# Substitutions in a minibinder against a DUF736 domain-containing protein

Target, a DUF736 domain-containing protein: MVAARETKEDTNMATIGNFTVNGNGFVGTVKTLALGTVKAKIVPVERTSENSPDFRILAGANIEFGAVWKKKNKDTGREYHSVKLDDPSFPAAIYATLVEIEGEEGYSLIWSRPSRD

Starting binder: QRRRRLSRRRWREFREYLAELMGSEEFGRLSRDEQDIILENKFDIYLAEAEGDPTAAAAELGVDPGDVDDPFEFMEEELRRAAQ

Predicted structure:
């Protein structure tokens, strides 16, 4: 009988994508076992409210499967990109951070295991 | 009173989850700035999920996610407080 829970035994973090700046957005790939390798564009959108995203994430020409919010630490001024991947085929939304990694060119899309009750 | 009790349990569980993440090898390989960015984002997501409204969730905990300037120090202090 399996006694271990997935959240206690599994990988806590992984890089699930790589992106480079392209104009006012980003281009790159998202890689997960379920999706395989998907070419993606992160394109800016005009915000309509405080909670609307700053970017949408597209596969191919028109398939939207995510969004990005640009956030800023008010004390340090450090900006970060909060990413949500979501599609009707996903069992749950995937949350990640788009981060420049020291010593690497471009941005990495870093997934971390979600908190569970 | 009941809502406050449930929120404190969920907050405690979230802090325990963050402590596990912060102690992992994958997290430890990142620079401090990269770690801070990830922790800030996780905390922001936690607040958004708690009530579906980040402002309301932050007010209930007395914490504005934008006011957490050192997520490592903040989380360590919260863990010490919870242990008392």
């Amino acid at each position: 009988m399996v006694a271990a829970r997935e959240t206690k035994e599994d990988t806590n973090m992984a890089t699930i994508g790589n992106f480079t700046v392209n104009g006012n957005g980003f281009v790159g790939t998202v890689k997960t076992l379920a999706l395989g390798t998907v070419k993606a564009k992160i394109v800016p959108v005009e915000r309509t409210s405080e909670n609307s995203p700053d970017f949408r994430i597209l596969a191919g020409a028109n398939i939207e499967f995510g969004a990005v919010w640009k956030k800023k630490n008010k004390d340090t001024g450090r900006e970060y990109h909060s990413v949500k991947l979501d599609d009707p085929s996903f069992p749950a939304a995937i949350y990640a951070t788009l981060v420049e990694i020291e010593g690497e060119e471009g941005y990495s899309l870093i997934w971390s295991r979600p908190s569970r009750d | 009173q009941r809502r406050r009790r449930l929120s404190r349990r969920r907050w405690r569980e979230f802090r325990e989850y963050l402590a596990e993440l912060m102690g992992s090898e994958e997290f430890g390989r990142l620079s401090r700035d990269e770690q801070d960015i990830i922790l800030e984002n996780k905390f922001d997501i936690y607040l958004a999920e708690a009530e579906g409204d980040p402002t309301a969730a932050a007010a209930e905990l007395g914490v504005d996610p934008g006011d957490v300037d050192d997520p490592f120090e903040f989380m360590e202090e919260e863990l010490r407080r919870a242990a008392q």

All structures and effects on binding described here come from computational prediction, not from laboratory measurement.

## Design 1: F27A/I37F

Predicted affinity following F27A/I37F decreases relative to the starting binder. The substitutions remove an aromatic ring from binder helix 2 and add one to helix 3. Neither sequence is placed reliably on the target, so contacts cannot explain the decline. The starting binder remains the incumbent, the best design so far.

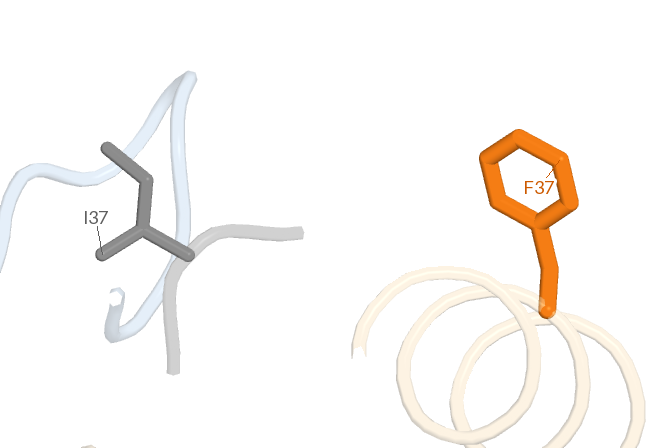
I37F, with the old binder laid onto the new pose and no target residue near enough to draw; close-ups show old side chains gray, new ones orange and target residues blue. Only one of the repeated predictions is pictured each time, with dashes for its possible hydrogen bonds; the text goes by what most predictions agree on, which may be fewer bonds.

## Design 2: E34M/I38M

The E34M/I38M variant's modelled binding underperforms the incumbent. Flexible methionines replace an acid and a branched hydrophobic residue one turn apart on binder helix 3. The added nonpolar surface yields no dependable binding mode, and both substitutions are dropped.

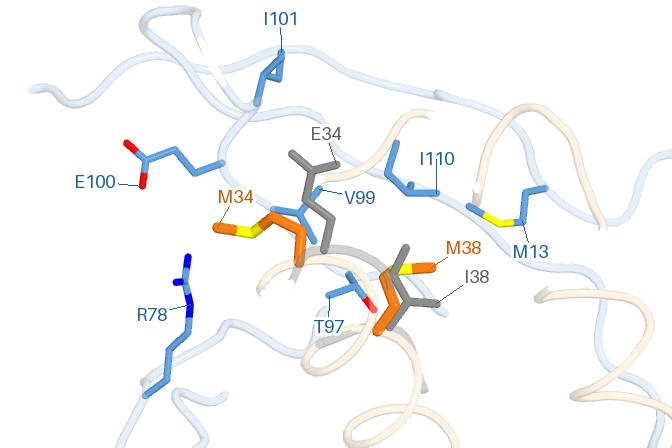
E34M/I38M with target Met13, Arg78, Val99, Ile101 and Ile110.

## Design 3: E34F/N41M

For E34F/N41M, the affinity prediction is a decline from the incumbent. Two polar side chains on binder helix 3 become hydrophobic, giving up hydrogen-bonding groups. Docking is as uncertain as before, leaving no contacts to compare, and the starting binder stays.

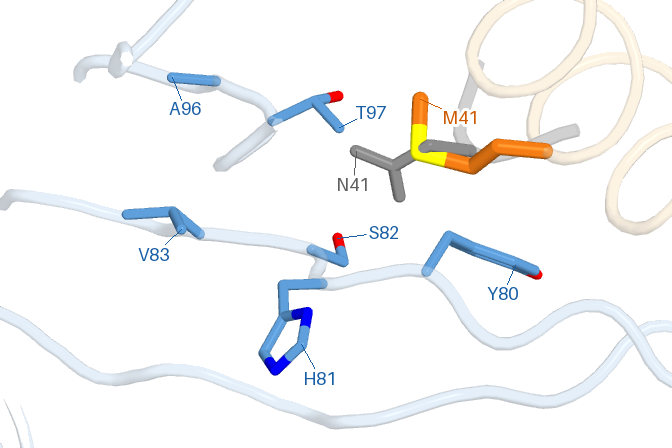
N41M with target Tyr80, Ser82, Ala96 and Thr97.

## Design 4: E13R/S31T

With E13R/S31T, predicted affinity increases over the incumbent, and the binder now has a credible placement on the target. Binder Arg13, in helix 1, grazes target Arg116 and Asp117, while binder Thr31, in a loop, rests against target Glu102.

Reversing the charge near Asp117 may relieve repulsion, and threonine's extra methyl group may improve packing, but their contributions cannot be separated. This design becomes the incumbent.

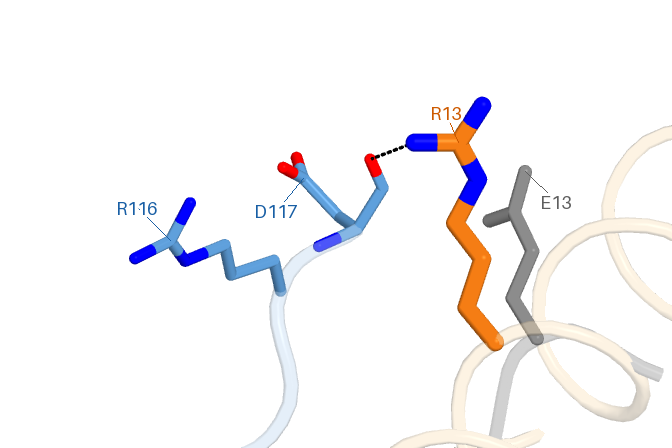
E13R with target Arg116 and Asp117.

## Design 5: I37L/I38A

The I37L/I38A variant is expected to underperform the incumbent by a wide margin. In the incumbent's helix 3, Ile37 lies against target Arg78 and Val99, and Ile38 against target Ile110. Leucine moves the branch point of one side chain and alanine removes most of the other, plausibly spoiling a close nonpolar fit. The variant has no reliable placement, and both isoleucines stay.

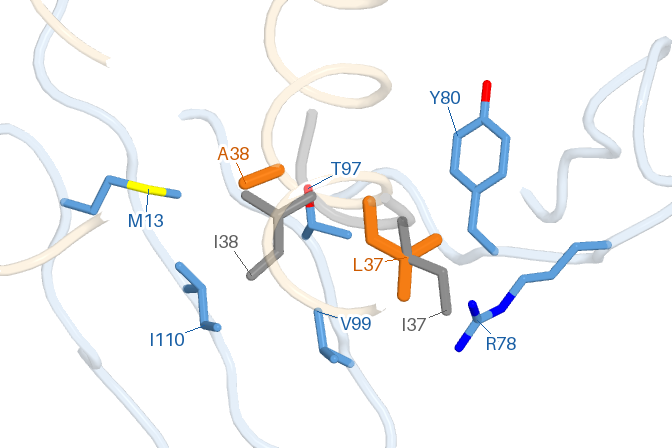
I37L/I38A with target Arg78, Tyr80, Val99 and Ile110.

## Design 6: Y17F/K42A

Y17F/K42A brings a large decline from the incumbent in computed affinity. Binder Tyr17, in helix 1, sits against target Ser115, and binder Lys42, in helix 3, hydrogen-bonds to target Ser112. With the tyrosine hydroxyl and lysine amine gone, the binding mode becomes uncertain. Losing the hydrogen bond is a reasonable explanation, though not an isolated one. Neither substitution is kept.

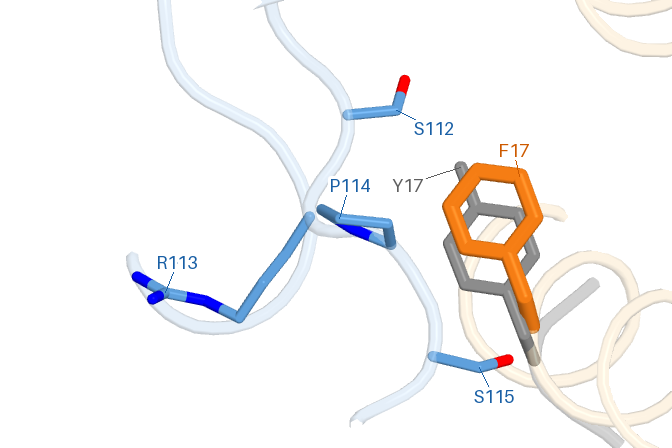
Y17F with target Ser112, Arg113, Pro114 and Ser115.

## Design 7: R13K/E34P

Predicted affinity following R13K/E34P falls far below the incumbent's. Lysine preserves the charge of binder Arg13, which only brushes the target. Binder Glu34 does more, contacting target Ile101 and hydrogen-bonding to the backbone of target Glu102, despite the like charges. Proline cannot make the same side-chain bond and may distort helix 3, making it the likelier reason that docking becomes unreliable. The pair is discarded.

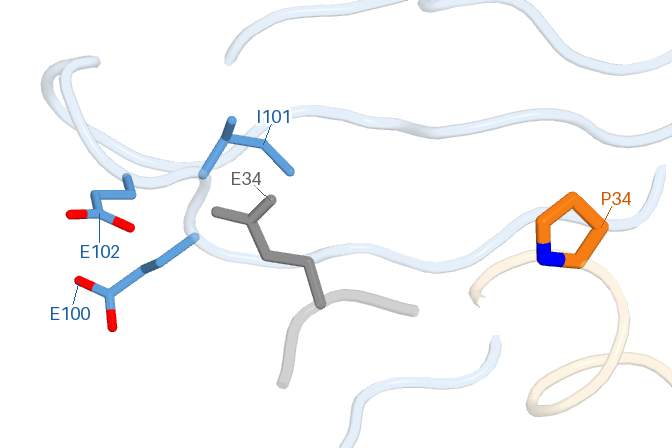
E34P, laid onto the earlier design's pose, with target Glu100, Ile101 and Glu102.

## Design 8: R13Y/N41P

In modelled binding, R13Y/N41P greatly underperforms the incumbent. Binder Arg13 is peripheral, but binder Asn41 nestles against target Tyr80 and Ser82, hydrogen-bonding to Ser82, Thr97 and the backbone of Ala96. Proline removes the side-chain amide and interrupts backbone bonding within helix 3. Either effect could explain why no trustworthy complex emerges, and the incumbent stands.

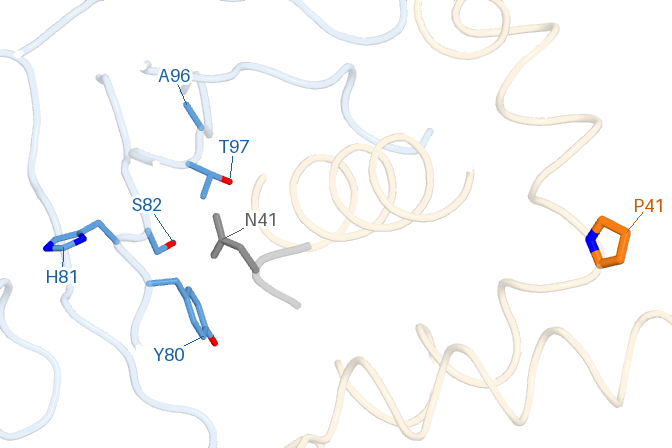
N41P, laid onto the earlier design's pose, with target Tyr80, Ser82, Ala96 and Thr97.

## Design 9: I37L/D44N

The affinity prediction for I37L/D44N is a decline from the incumbent. In binder helix 3, Asp44 forms a salt bridge with target Lys71 and a hydrogen bond to target Tyr80. Asparagine keeps the size but loses the charge, while Leu37 again reshapes the side chain facing target Arg78 and Val99. Either change could account for the uncertain placement, and neither is carried forward.

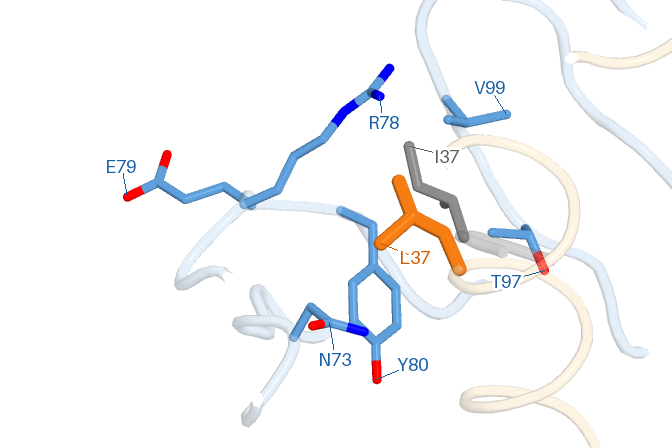
I37L with target Asn73, Arg78, Tyr80 and Val99.

## Design 10: R13M/E34L

Relative to the incumbent, predicted affinity decreases sharply with R13M/E34L, and the binding mode is no longer well defined. Methionine removes the binder's positive charge near target Asp117. Leucine might suit target Ile101, but cannot reproduce binder Glu34's hydrogen bond to the backbone of target Glu102. Since leucine favors helices, that bond may matter in its own right, although position 13 confounds the comparison. Both substitutions are dropped.

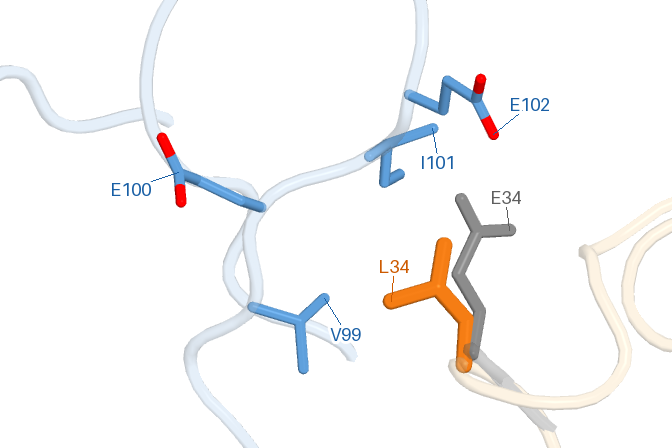
E34L with target Val99, Glu100, Ile101 and Glu102.

## Design 11: Y17M/E73R

The Y17M/E73R variant's predicted binding outperforms the incumbent. Binder Met17 lies against target Ser115 as tyrosine did, so this contact does not require a ring. Binder position 73, in helix 5, has no persistent target contact before or after. Elsewhere, binder Lys42 gains packing against target Ser112.

Flexible methionine may let this region settle more closely, but the charge reversal could also contribute. Both substitutions enter the incumbent.

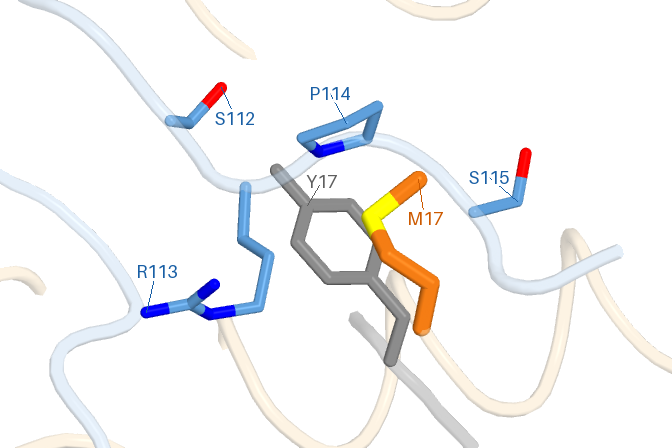
Y17M with target Ser112, Arg113, Pro114 and Ser115.

## Design 12: A50L/F74R

A50L/F74R registers an improvement over the incumbent in computed affinity. Binder positions 50, in helix 3, and 74, in helix 5, make no lasting contact with the target in either design. An effect on the binder's own fold or charge is possible, but the interface offers no explanation. This design is the new incumbent.

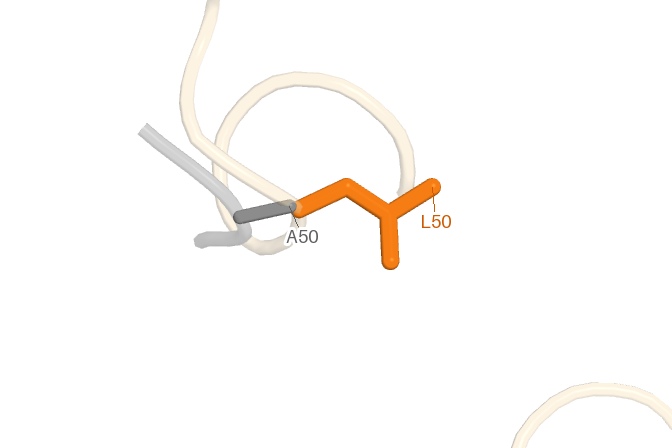
A50L, with no target residue near enough to draw.

## Design 13: K42A/E76R

Expected affinity following K42A/E76R drops steeply from the incumbent's. Binder Lys42 packs against target Ser112 and hydrogen-bonds to it and to the backbone of target Arg113; alanine keeps none of this. In binder helix 5, Arg76 forms a salt bridge with target Asp75, where glutamate had no stable contact.

The wider interface shifts too. Binder Leu21, Glu26 and Asp36 lose their respective contacts with target Ser112, Met13 and Arg78. Binder Leu30 gains target Ile101, and binder Glu40 and Asp69 reach target Lys74. Together with design 6, this suggests that Lys42 is an anchor for which the new contacts do not compensate. The incumbent is retained.

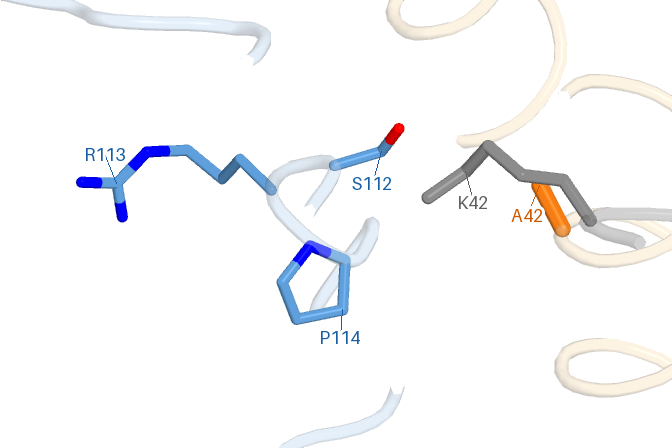
K42A with target Ser112, Arg113 and Pro114.

## Design 14: M17E/I38Y

The M17E/I38Y variant is predicted to bind far less well than the incumbent. Glutamate puts a charge where binder Met17 meets target Ser115, and tyrosine puts a bulky ring where binder Ile38 meets target Ile110. The cost of burying a charge, crowding, or both could explain why the binder cannot be placed with confidence. Neither substitution is adopted.

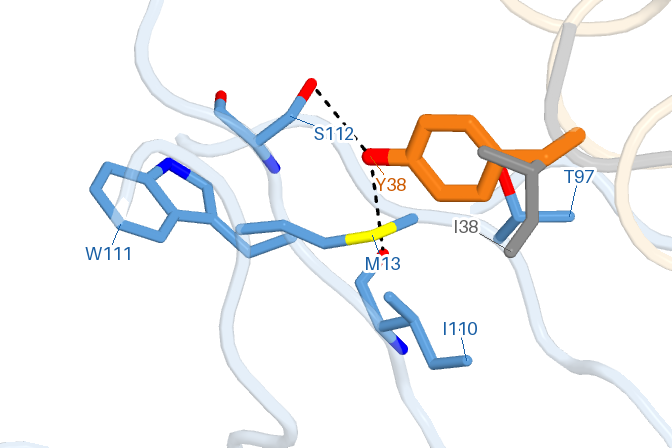
I38Y with target Met13, Thr97, Ile110, Trp111 and Ser112.

## Design 15: R13Y/E20Q

Predicted affinity for R13Y/E20Q shows no real departure from the incumbent. Binder Arg13 now rests on target Asp117; tyrosine preserves that contact and adds packing and a hydrogen bond with target Arg116. Binder position 20, also in helix 1, skims target Asn12 as either glutamate or glutamine.

Position 13 apparently need not be positive. This points toward N41P as the problem in design 8, although the background differs. The incumbent is unchanged.

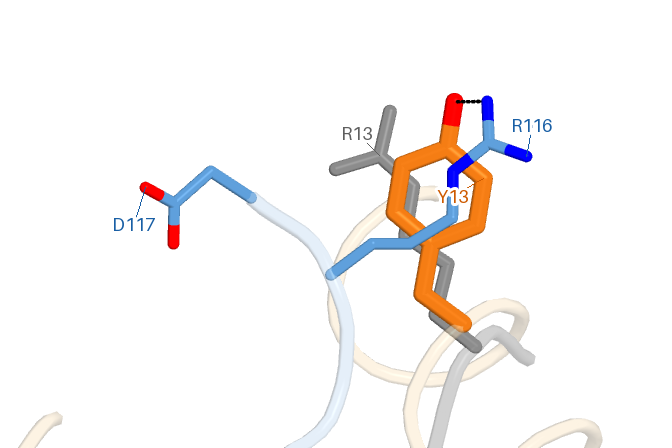
R13Y with target Arg116 and Asp117.

## Design 16: E51G/A82E

Computed affinity increases following E51G/A82E, with the incumbent as reference. Binder position 51 lies in a loop and position 82 in helix 5, and neither engages the target consistently before or after. Glycine may ease the turn after helix 3, but no contact accounts for the gain. Both substitutions are carried forward.

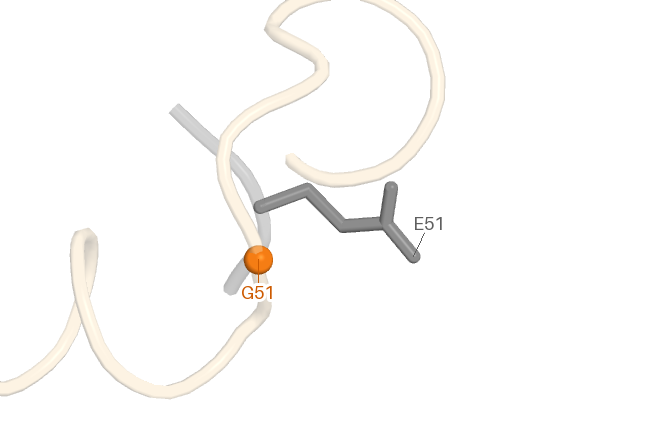
E51G, with no target residue near enough to draw.

## Design 17: E40D/A83L

The E40D/A83L variant's modelled binding parallels the incumbent. Like glutamate, binder Asp40 in helix 3 hydrogen-bonds to target Asn73 and lies against Asn73 and Tyr80. It also adds a salt bridge with target Arg78. Binder position 83, in helix 5, has no sustained target contact with either side chain. The extra ion pair brings no evident net benefit, and the incumbent stays.

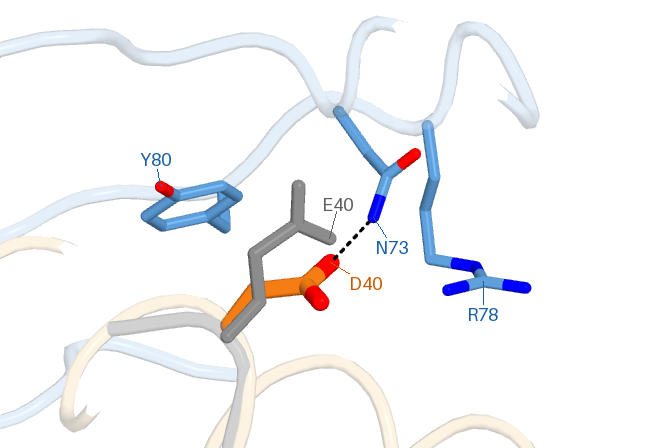
E40D with target Asn73, Arg78 and Tyr80.

## Design 18: E40D/P71K

For E40D/P71K, the prediction is essentially no change from the incumbent's affinity. Binder Asp40 again preserves the target Asn73 and Tyr80 contacts and pairs with Arg78, while binder position 71, in helix 5, forms no regular contact as proline or lysine.

Binder Asp44 gains packing against target Lys71, but binder Ile37 and Lys42 lose theirs against target Tyr80 and Ser112, respectively. The changes may offset one another, and either acid seems acceptable at position 40. The pair is not kept.

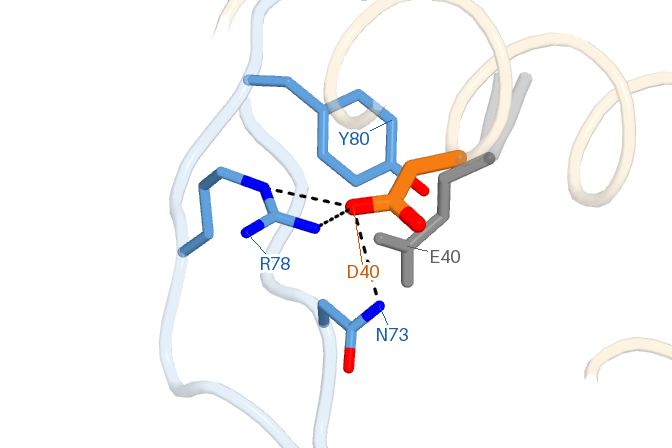
E40D with target Asn73, Arg78 and Tyr80.

## Design 19: M17Q/D44K

Predicted affinity following M17Q/D44K decreases greatly against the incumbent, leaving no dependable binding mode. Glutamine makes the binder side chain facing target Ser115 more polar. Lysine replaces binder Asp44, which hydrogen-bonds to target Tyr80, and may be repelled by target Lys71, the aspartate's earlier salt-bridge partner. That reading agrees with design 9, though neither design isolates position 44. Both substitutions are dropped.

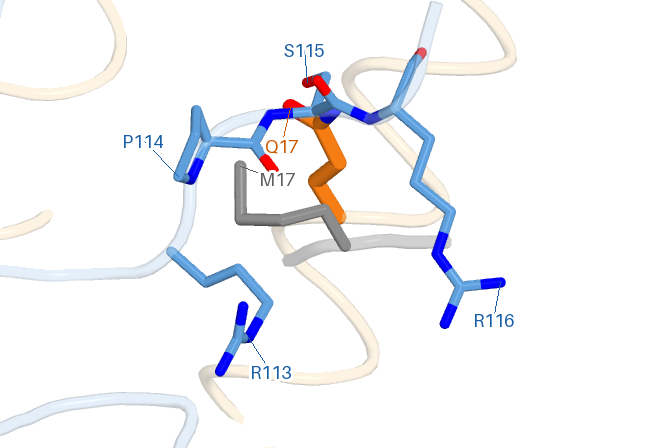
M17Q, laid onto the earlier design's pose, with target Arg113, Pro114, Ser115 and Arg116.

## The final design

Design 16 is the best overall, carrying E13R/Y17M/S31T/A50L/E51G/E73R/F74R/A82E. Its predicted binding is far better than the starting binder's, and its interface is modelled with confidence.

Final binder: QRRRRLSRRRWRRFREMLAELMGSEEFGRLTRDEQDIILENKFDIYLAELGGDPTAAAAELGVDPGDVDDPFRRMEEELRREAQ

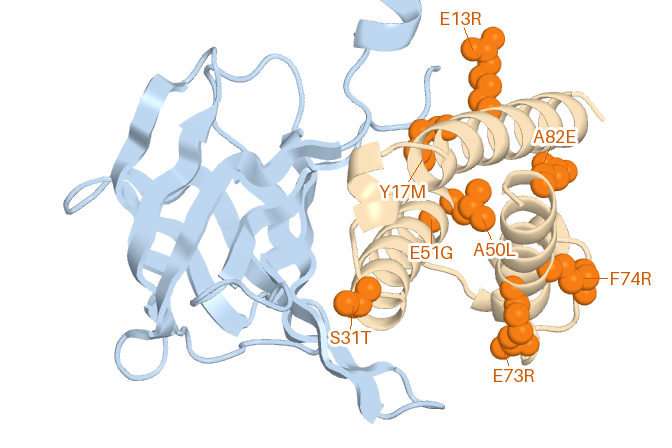
The whole final complex, with the target pale blue, the binder pale orange and side chains that differ from the start as orange spheres.

## What the predictions favor

The predictions favor an intact binder helix 3 along the target's strands. Isoleucine suits binder position 37, against target Arg78, Tyr80 and Val99, and position 38, against Ile110; binder Ile45 extends the packing to target Tyr95. Polar anchors surround these residues: binder Asn41 for target Ser82, Thr97 and the Ala96 backbone, binder Lys42 for target Ser112 and the Arg113 backbone, and binder Glu34 for the target Glu102 backbone.

Acids suit the neighboring surface. Binder Asp33 and Asp36 pair with target Arg78, binder Asp44 bonds to target Tyr80, and either acid at binder position 40 engages target Asn73.

At the edges, the predictions favor methionine at binder position 17, against target Ser115, and accept arginine or tyrosine at position 13, beside target Arg116 and Asp117. Binder Leu21, Glu26 and Leu30 cover target Met13, and binder Thr31 meets target Glu102. Substitutions away from the interface can also improve the prediction, for reasons the contacts do not reveal.

The binder changes to avoid are proline at 34 or 41, hydrophobic replacements for Glu34, reshaping Ile37 or Ile38, truncating Lys42, removing Asp44's negative charge, and glutamate or glutamine at 17. Each appears only in paired substitutions, so the warnings are firmest where a decline recurs with different partners, as it does for K42A and I37L.